A glutamate stands out among the small and nonpolar side chains that line the strands of this binding site, on an acetyltransferase from Weissella. Helices rich in leucine and methionine flank the strands, and more polar loops form the rim.

The target sequence is: MEIEIRLAEDEDTVNLLILMQKLMDESDTFTLEQDLTSLQVEQTADNIERLNSTANNILLVAAGDNQELFGVISAAALPGHPRIAEVGMAVLKKVQGHGLAQALLAEVIDWANDYSSVDQLFLTVQSHNQRAIHIYEKMGFQKITDSNRTLVNSRGLEVRAFDMVLPIEELGV

The starting design, a helical minibinder of 82 residues, is: MSDELKAYIESVMDAKGYEVGEEAVDFIELLMKLSNDENSWMIRMMVRLFFPGPSDDEKEVVIEVFEYYGKDDVAEILKERL

Predicted complex (target, then binder):
């Protein structure tokens, strides 16, 4: 199976919902009873292209044969902070452990450096997720001091998390 | 989905005199089920990508519901996106 990392396209809308359904079904922290693929999304046809046409948001997918999606990464501007983009990514369990998450993150960082208007990438990570923390640190993310906090997941369980930031150097300084 | 949430959505629709499609109600219920801090990036992206917002009325209902349940980050995305 050959996997390509590329910009998400409007034609990916249904397959992206299928991916999100699978990711939620794999989550240990909640149970999804609704079928996301039953949503009628014809009204959203241009939203992926519009997001990817901005200077401060990007959505990339990991696509395989027949345009099946195996992973997603986004960087999206924080409300009220157009120069700070929040990174989020997820990869299906069956393709984990092969560097796909790191490759997705590298593409977002390249976009941030070479094409974007943002000056920081930002993320939140659970304290127990040492594998993700290691990947983020290897890529240059730094823990934000005093950002430790307790979050409550969808099952009402408390989890510890903190924030990390990657400064993006502006051109010509 | 919680009967209380569906009833609240319907009460907001009635108070504003709006008709909101069944698909939008189902989507609101789904997003509220997914709302927690570990999934917050995914919810924000789903709002950006998949909430149709075809009318100002539907947008108003969604914003009010998310604010009532303390999801101000989602509500702010909707206000700024469109």
């Amino acid at each position: 199976m050959e996997i390509e990392i590329r910009l998400a396209e409007d034609e990916d809308t249904v397959n992206l919902l299928i991916l999100m359904q699978k990711l939620m079904d794999e989550s240990d922290t909640f149970t999804l009873e609704q079928d996301l693929t039953s949503l009628q999304v014809e009204q959203t046809a241009d939203n992926i292209e519009r997001l990817n046409s901005t200077a401060n948001n990007i959505l990339l997918v990991a696509a395989g044969d027949n345009q099946e999606l195996f992973g997603v990464i986004s960087a999206a501007a924080l409300p009220g902070h157009p120069r700070i983009a929040e990174v989020g990514m997820a990869v299906l369990k069956k393709v984990q452990g092969h560097g796909l998450a790191q490759a997705l993150l590298a593409e977002v960082i390249d976009w941030a450096n070479d094409y974007s208007s943002v000056d920081q990438l930002f993320l939140t990570v659970q304290s127990h997720n040492q594998r993700a923390i290691h990947i983020y640190e290897k890529m240059g993310f730094q823990k934000i001091t005093d950002s430790n906090r307790t979050l409550v997941n969808s099952r009402g369980l408390e989890v510890r998390a903190f924030d990390m930031v990657l400064p993006i150097e502006e051109l010509g300084v | 989905m919680s009967d209380e949430l569906k009833a609240y959505i319907e009460s907001v629709m009635d108070a504003k005199g709006y008709e909101v499609g069944e698909e939008a109600v189902d989507f609101i219920e789904l997003l509220m089920k997914l709302s927690n801090d570990e999934n917050s990036w995914m919810i924000r992206m789903m709002v950006r990508l998949f909430f149709p917002g075809p009318s100002d009325d539907e947008k108003e209902v969604v914003i009010e519901v998310f604010e009532y349940y303390g999801k101000d980050d989602v509500a702010e995305i909707l206000k700024e996106r469109l």

All structures and binding outcomes described here are computed from models of the complex, and none has been measured. At the outset, the binder's third helix lies across the site, pairing Arg44 with that glutamate, target Glu86, while its second and fifth helices reach the rim. Each variant is built on the current lead, initially the starting design, and its replacements are carried forward only if it ranks higher.

R48Q likely leaves complex formation unaffected. Binder Arg48, in the third helix, rests against target Leu51 and Ala76 and hydrogen-bonds to the Ala77 backbone. Glutamine keeps the Leu51 contact and bonds to target Asn57 instead, so one polar interaction may compensate for the other.

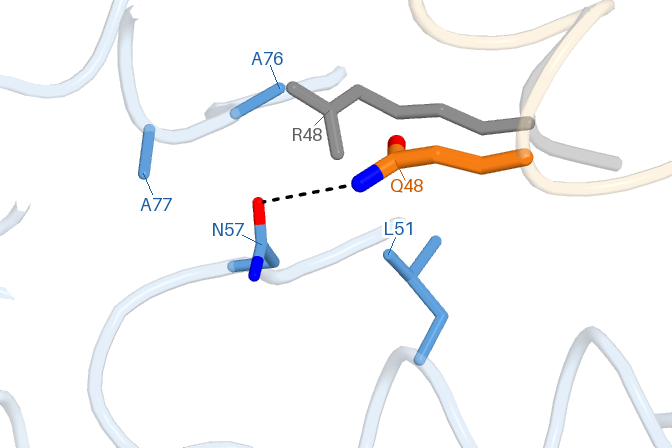
R48Q near target Leu51, Asn57, Ala76 and Ala77, with the old side chain gray, the new one orange and target residues blue. Throughout, dashed lines are the polar contacts of just the one model drawn; a bond that most other predictions lack is treated as absent in the text.

The K33H+W41H+R48W variant is predicted to bind about as tightly as the current lead. In a shifted pose, binder His41 retains tryptophan's contacts with target Gly88 and Met89, loses Ala90, and hydrogen-bonds to Ser74 and the Gly88 backbone. Binder His33 gains target Phe30 and Leu32, while binder Trp48 gives up the bond to target Ala77. Gains and losses may cancel.

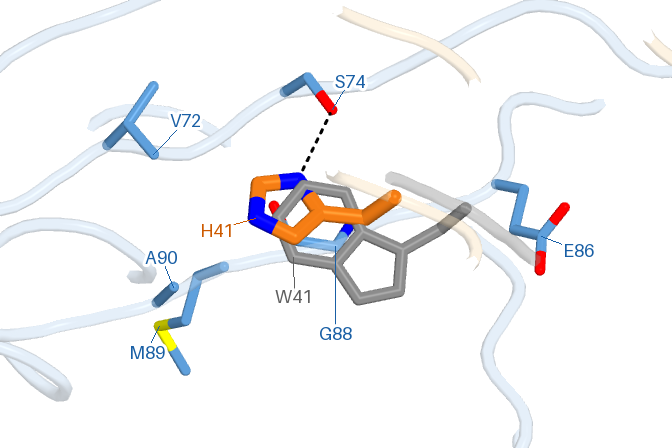
W41H beside target Ser74, Gly88, Met89 and Ala90.

Judged against the current lead, the N36D+M45L+R48Y variant's modeled hold on the target is firmer, and it becomes the lead. Binder Tyr48 lies against target Leu51 and bonds to its backbone, an arrangement suited to a ring bearing a hydroxyl. Binder Leu45 keeps only target Leu59, and binder Asp36 draws back from target Asn153 and Ser154. The pose also shifts, adding a bond from binder Ser40 to target Glu86, and no single replacement can be credited.

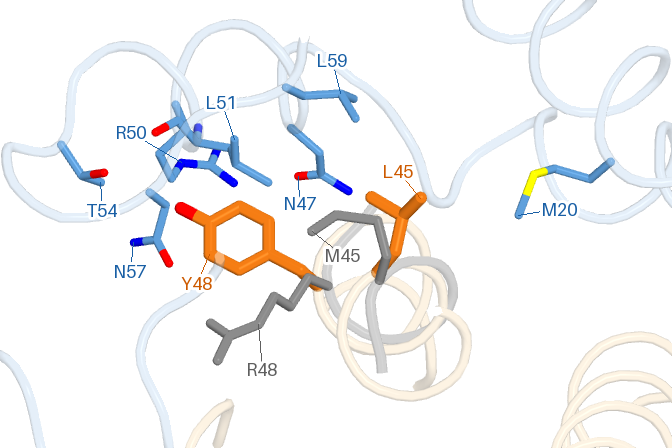
R48Y and M45L near target Met20, Leu51, Asn57 and Leu59.

D26T+R44L+E80F likely disfavors complex formation. Binder Leu44 cannot form the salt bridge to target Glu86, and binder Thr26 trades a backbone hydrogen bond to target Gln34 for contact with Leu39. Binder Phe80 spreads over target Ala77, Leu78 and Pro79, but the added packing apparently fails to repay the polar losses.

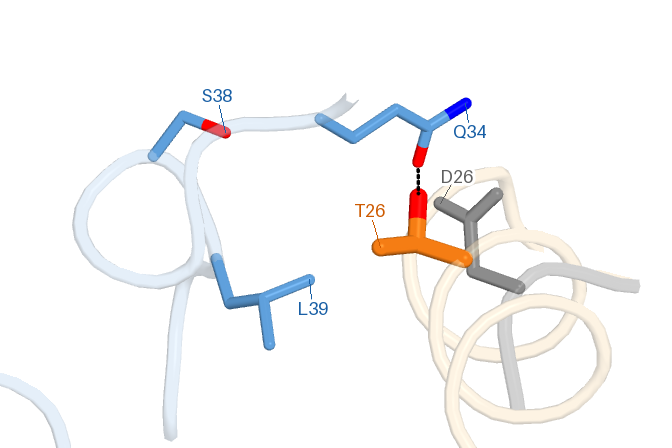
D26T beside target Gln34, Ser38 and Leu39.

The complex with the E80S variant is computed to be about as tight as that with the current lead. Serine, like glutamate, meets target Pro79 from the binder's fifth helix, which suggests that this contact needs neither length nor charge.

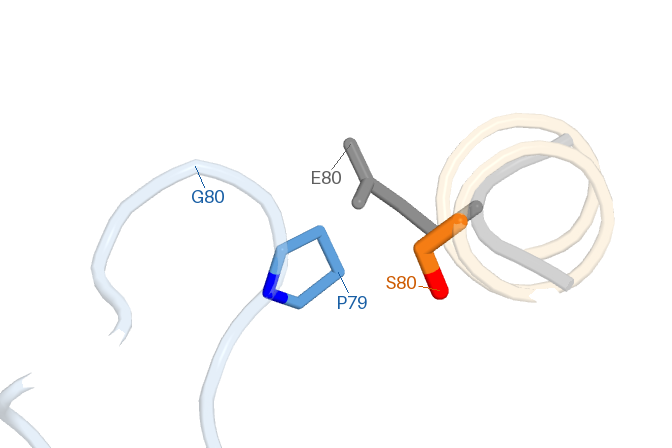
E80S next to target Pro79 and Gly80.

Relative to the current lead, the D36S variant's predicted hold is neither firmer nor looser. At the end of the binder's second helix, aspartate and serine both merely graze the target around Val152, so there is probably little to lose.

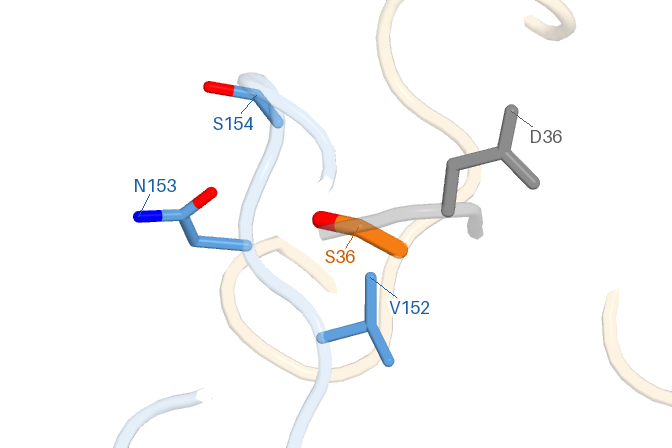
D36S near target Val152, Asn153 and Ser154.

F27K+K33W+E76F is expected to disfavor complex formation. Binder Trp33 contacts target Leu32 where lysine met Phe30, binder Phe76 settles against target Pro79, and binder Lys27 stays marginal. Binder Asp26 and Glu29 both lose target Gln34, so a less well seated second helix may be responsible.

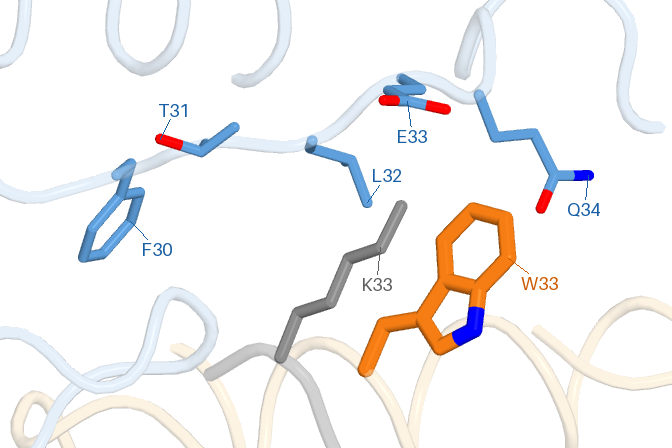
K33W along the target loop from Phe30 to Gln34.

The E23S+D37E+E38G variant is modeled as binding about as tightly as the current lead. Binder Glu37 reaches target Phe30 and hydrogen-bonds to Ser154, both of which aspartate only skims, and binder Ser23 meets target Leu39. Glycine at binder position 38 forfeits the contact with target Leu151, perhaps offsetting these gains.

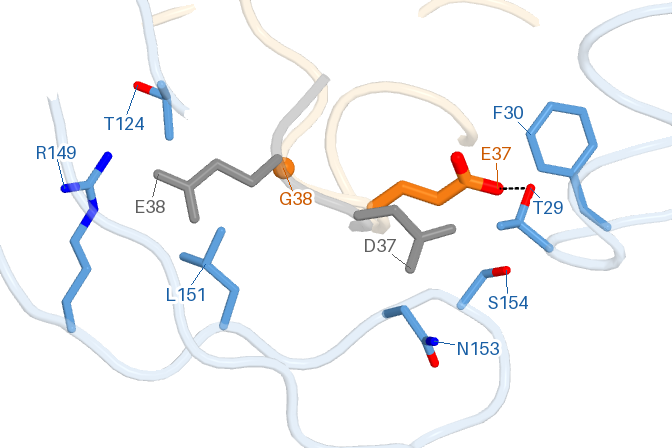
D37E and E38G near target Phe30, Leu151 and Ser154.

Compared with the current lead, the D36H variant's computed hold is essentially unchanged. Unlike aspartate, the binder's histidine bonds to the backbone of target Val152 and lies against Asn153 and Ser154. The contacts do not explain why this brings no benefit.

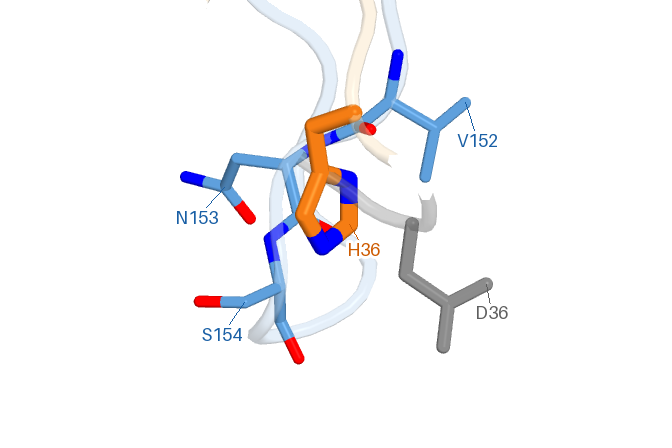
D36H beside target Val152, Asn153 and Ser154.

R44K likely disfavors complex formation. Binder Lys44 preserves the salt bridge to target Glu86, so charge alone seems insufficient. Arginine's longer reach and flat guanidinium group may position the binder better, an inference consistent with the loss of contacts between binder Asp26 and Glu29 and target Gln34.

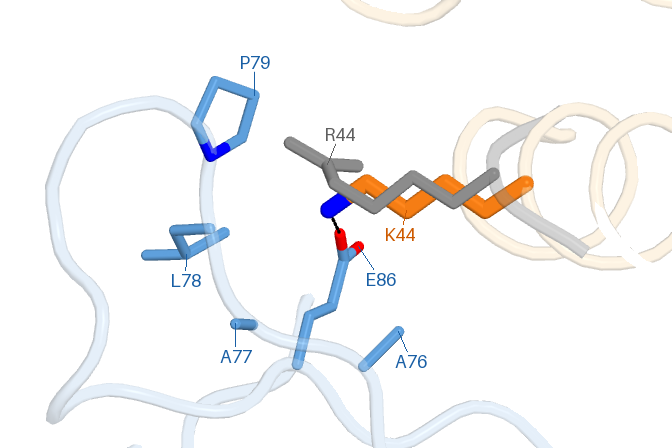
R44K with target Ala76, Leu78 and Glu86.

The D36N+E38N+E80S variant is predicted to bind more tightly than the current lead, and takes its place. The restored binder Asn36 forms a backbone-to-backbone hydrogen bond with target Ser154. In the adjoining binder loop, Asn38 keeps target Leu151 and adds a bond to the Val152 backbone. Binder Ser80 stays on target Pro79, and since E80S alone is neutral, the asparagines are the likelier contributors.

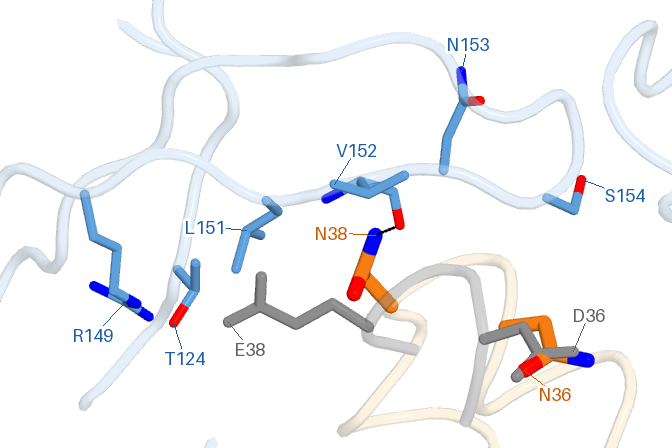
E38N and D36N against the target segment from Leu151 to Ser154.

Judged against the current lead, the P54Y variant's predicted hold is far firmer, and the replacement is carried forward. Binder Pro54, in the loop after the third helix, has no stable target contact, and tyrosine only brushes target Leu39. Binder Leu45 gains target Ser74, but these contacts hardly account for so large an effect. Removing proline's backbone constraint may let the helix settle differently.

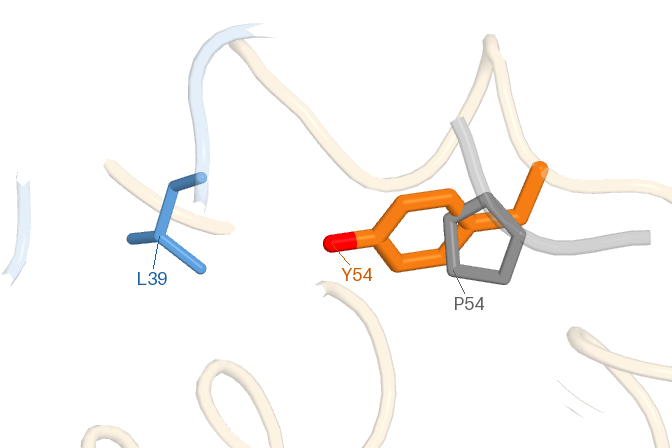
P54Y near target Leu39.

F27V+E29D+W41V likely disfavors complex formation strongly. Binder Trp41 covers target Glu86, Gly88, Met89 and Ala90, whereas valine reaches only Gly88. Glycine and alanine leave room on the strand for a broad ring, and vacating it is a plausible cause. However, the pose also shifts, binder Asp29 slips from target Gln34, and binder Val27 makes no lasting contact, so the damage may be shared.

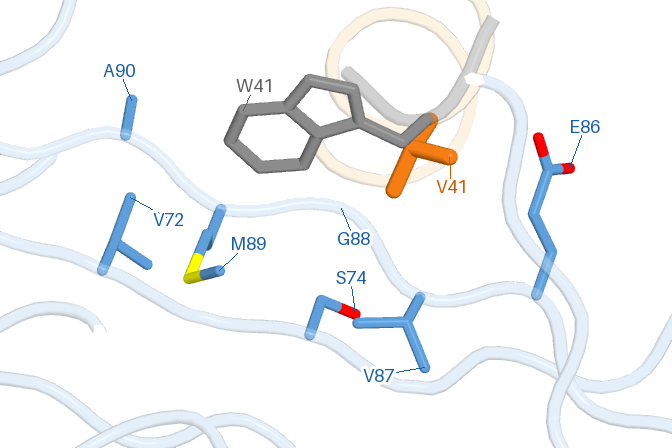
W41V over target Glu86, Gly88, Met89 and Ala90.

The complex with the D26Q+D37T+F50Y variant is computed to be less tight than that with the current lead. Binder Phe50 sits among target Thr13, Leu17, Leu39 and Thr44, but tyrosine retains only Leu17, perhaps because its hydroxyl fits poorly. In this lead, binder Asp37 hydrogen-bonds to target Thr29 and Ser154, and threonine loses those bonds. Binder Gln26 largely preserves aspartate's contacts.

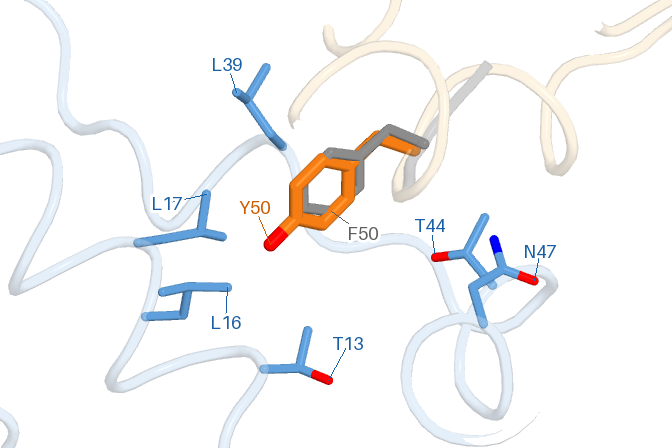
F50Y among target Thr13, Leu17, Leu39 and Thr44.

Set against the current lead, the E29K+Y48R+G53N variant's modeled hold is looser. Binder Arg48 still reaches target Leu51 and Asn57, but lacks tyrosine's contact with Ala76 and its bond to the Ala77 backbone. Binder Lys29 retreats from target Gln34. A new bond from binder Asn53 to target Asn47 apparently cannot make up the difference.

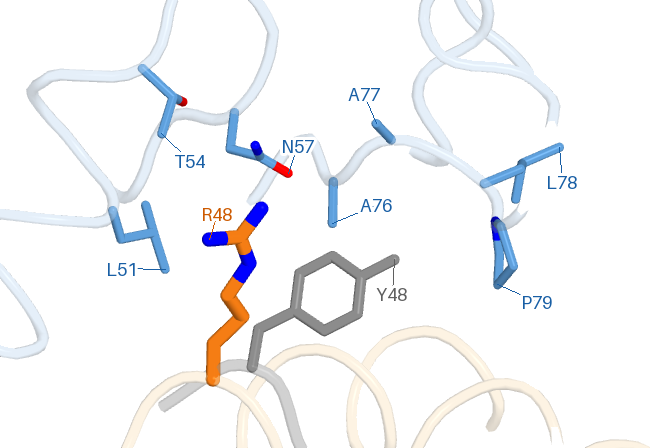
Y48R near target Leu51, Asn57, Ala76 and Ala77.

D26K+K33E+L49I is expected to disfavor complex formation by a wide margin. Binder Leu49 nestles against target Ile48 and Leu59, whereas isoleucine, branched nearer the backbone, meets Thr44 instead. Binder Lys26 loses aspartate's hydrogen bonds to target Gln34 and Ser38, and the binder's new Glu33 lies close to the target's own Glu33, where repulsion is likely. Any of these could contribute.

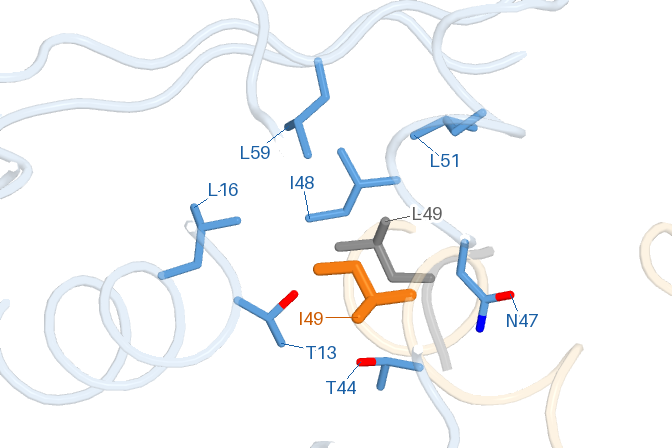
L49I with target Thr44, Asn47, Ile48 and Leu59.

The K16R+E23S+F50L variant is predicted to bind less tightly than the current lead. Binder Leu50 keeps target Leu17 and Leu39 but misses Thr13 and Thr44, suggesting that it underfills the space phenylalanine occupies. Binder Ser23 also loses glutamate's contact with target Val41, while binder position 16 remains outside the interface.

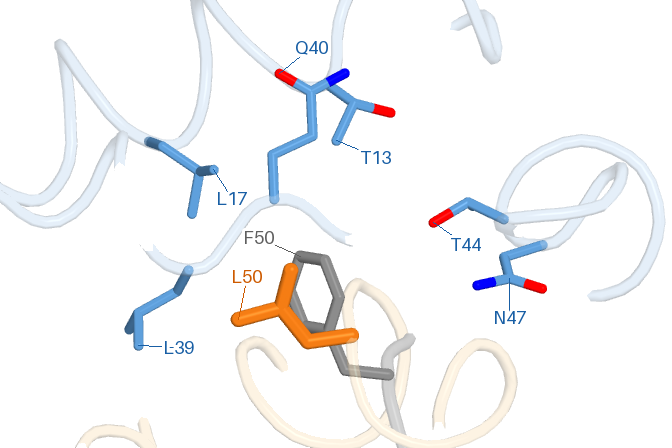
F50L among target Thr13, Leu17, Leu39 and Thr44.

Relative to the current lead, the D37S+E76I+S80L variant's computed hold is far looser. Binder Ser37 still touches target Ser154, but lacks aspartate's hydrogen bonds to it and to Thr29, as well as the contact with Phe30. In the binder's fifth helix, Leu80 stays on target Pro79 and Ile76 loses only a glancing contact, making position 37 the likeliest source of the decline.

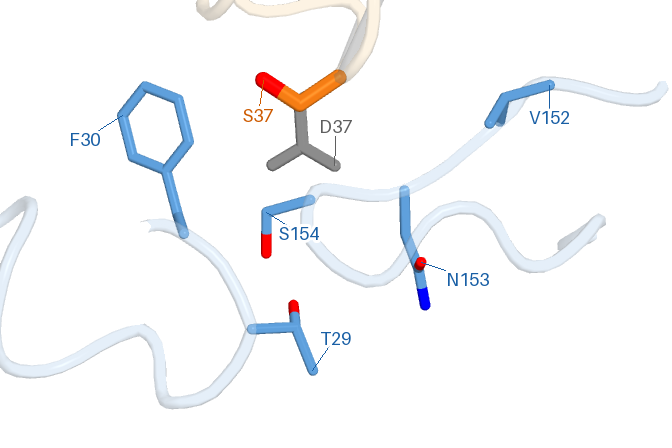
D37S beside target Thr29, Phe30 and Ser154.

The best design overall carries E38N+M45L+R48Y+P54Y+E80S, and is predicted, with a confidently modeled interface, to bind far better than the starting design.

Its sequence is: MSDELKAYIESVMDAKGYEVGEEAVDFIELLMKLSNDNNSWMIRLMVYLFFPGYSDDEKEVVIEVFEYYGKDDVAEILKSRL

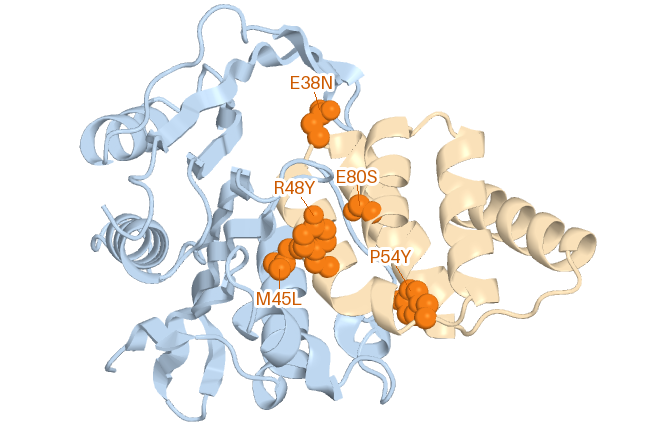
The final complex, with the target pale blue, the binder pale orange and the side chains that differ from the start as orange spheres.

The predictions favor a binder whose third helix supplies a closely fitted, largely nonpolar core. Binder Trp41 covers the strand around target Gly88, binder Leu45 and Leu49 meet target Leu59, and binder Phe50 fills the space between target Leu17 and Leu39. Beside them, binder Tyr48 spans target Leu51 and Ala76, and binder Arg44 pairs with target Glu86. At the rim, short hydrogen-bonding side chains are favored: binder Asp26 for target Gln34 and Ser38, binder Asp37 for target Thr29 and Ser154, and binder Asn38 for the backbone of target Val152. Binder positions 36 and 80 appear more tolerant.

The clearest preferences, each isolated by a single replacement, are arginine over lysine at binder position 44 and tyrosine over proline at 54, although the latter scarcely contacts the target. The others are inferred from combined replacements. On that weaker evidence, the predictions favor keeping a ring at binder position 41, where histidine appears tolerable, and avoiding valine there, isoleucine at 49, tyrosine or leucine at 50, serine or threonine at 37, lysine at 26, and a negative charge facing target Glu33.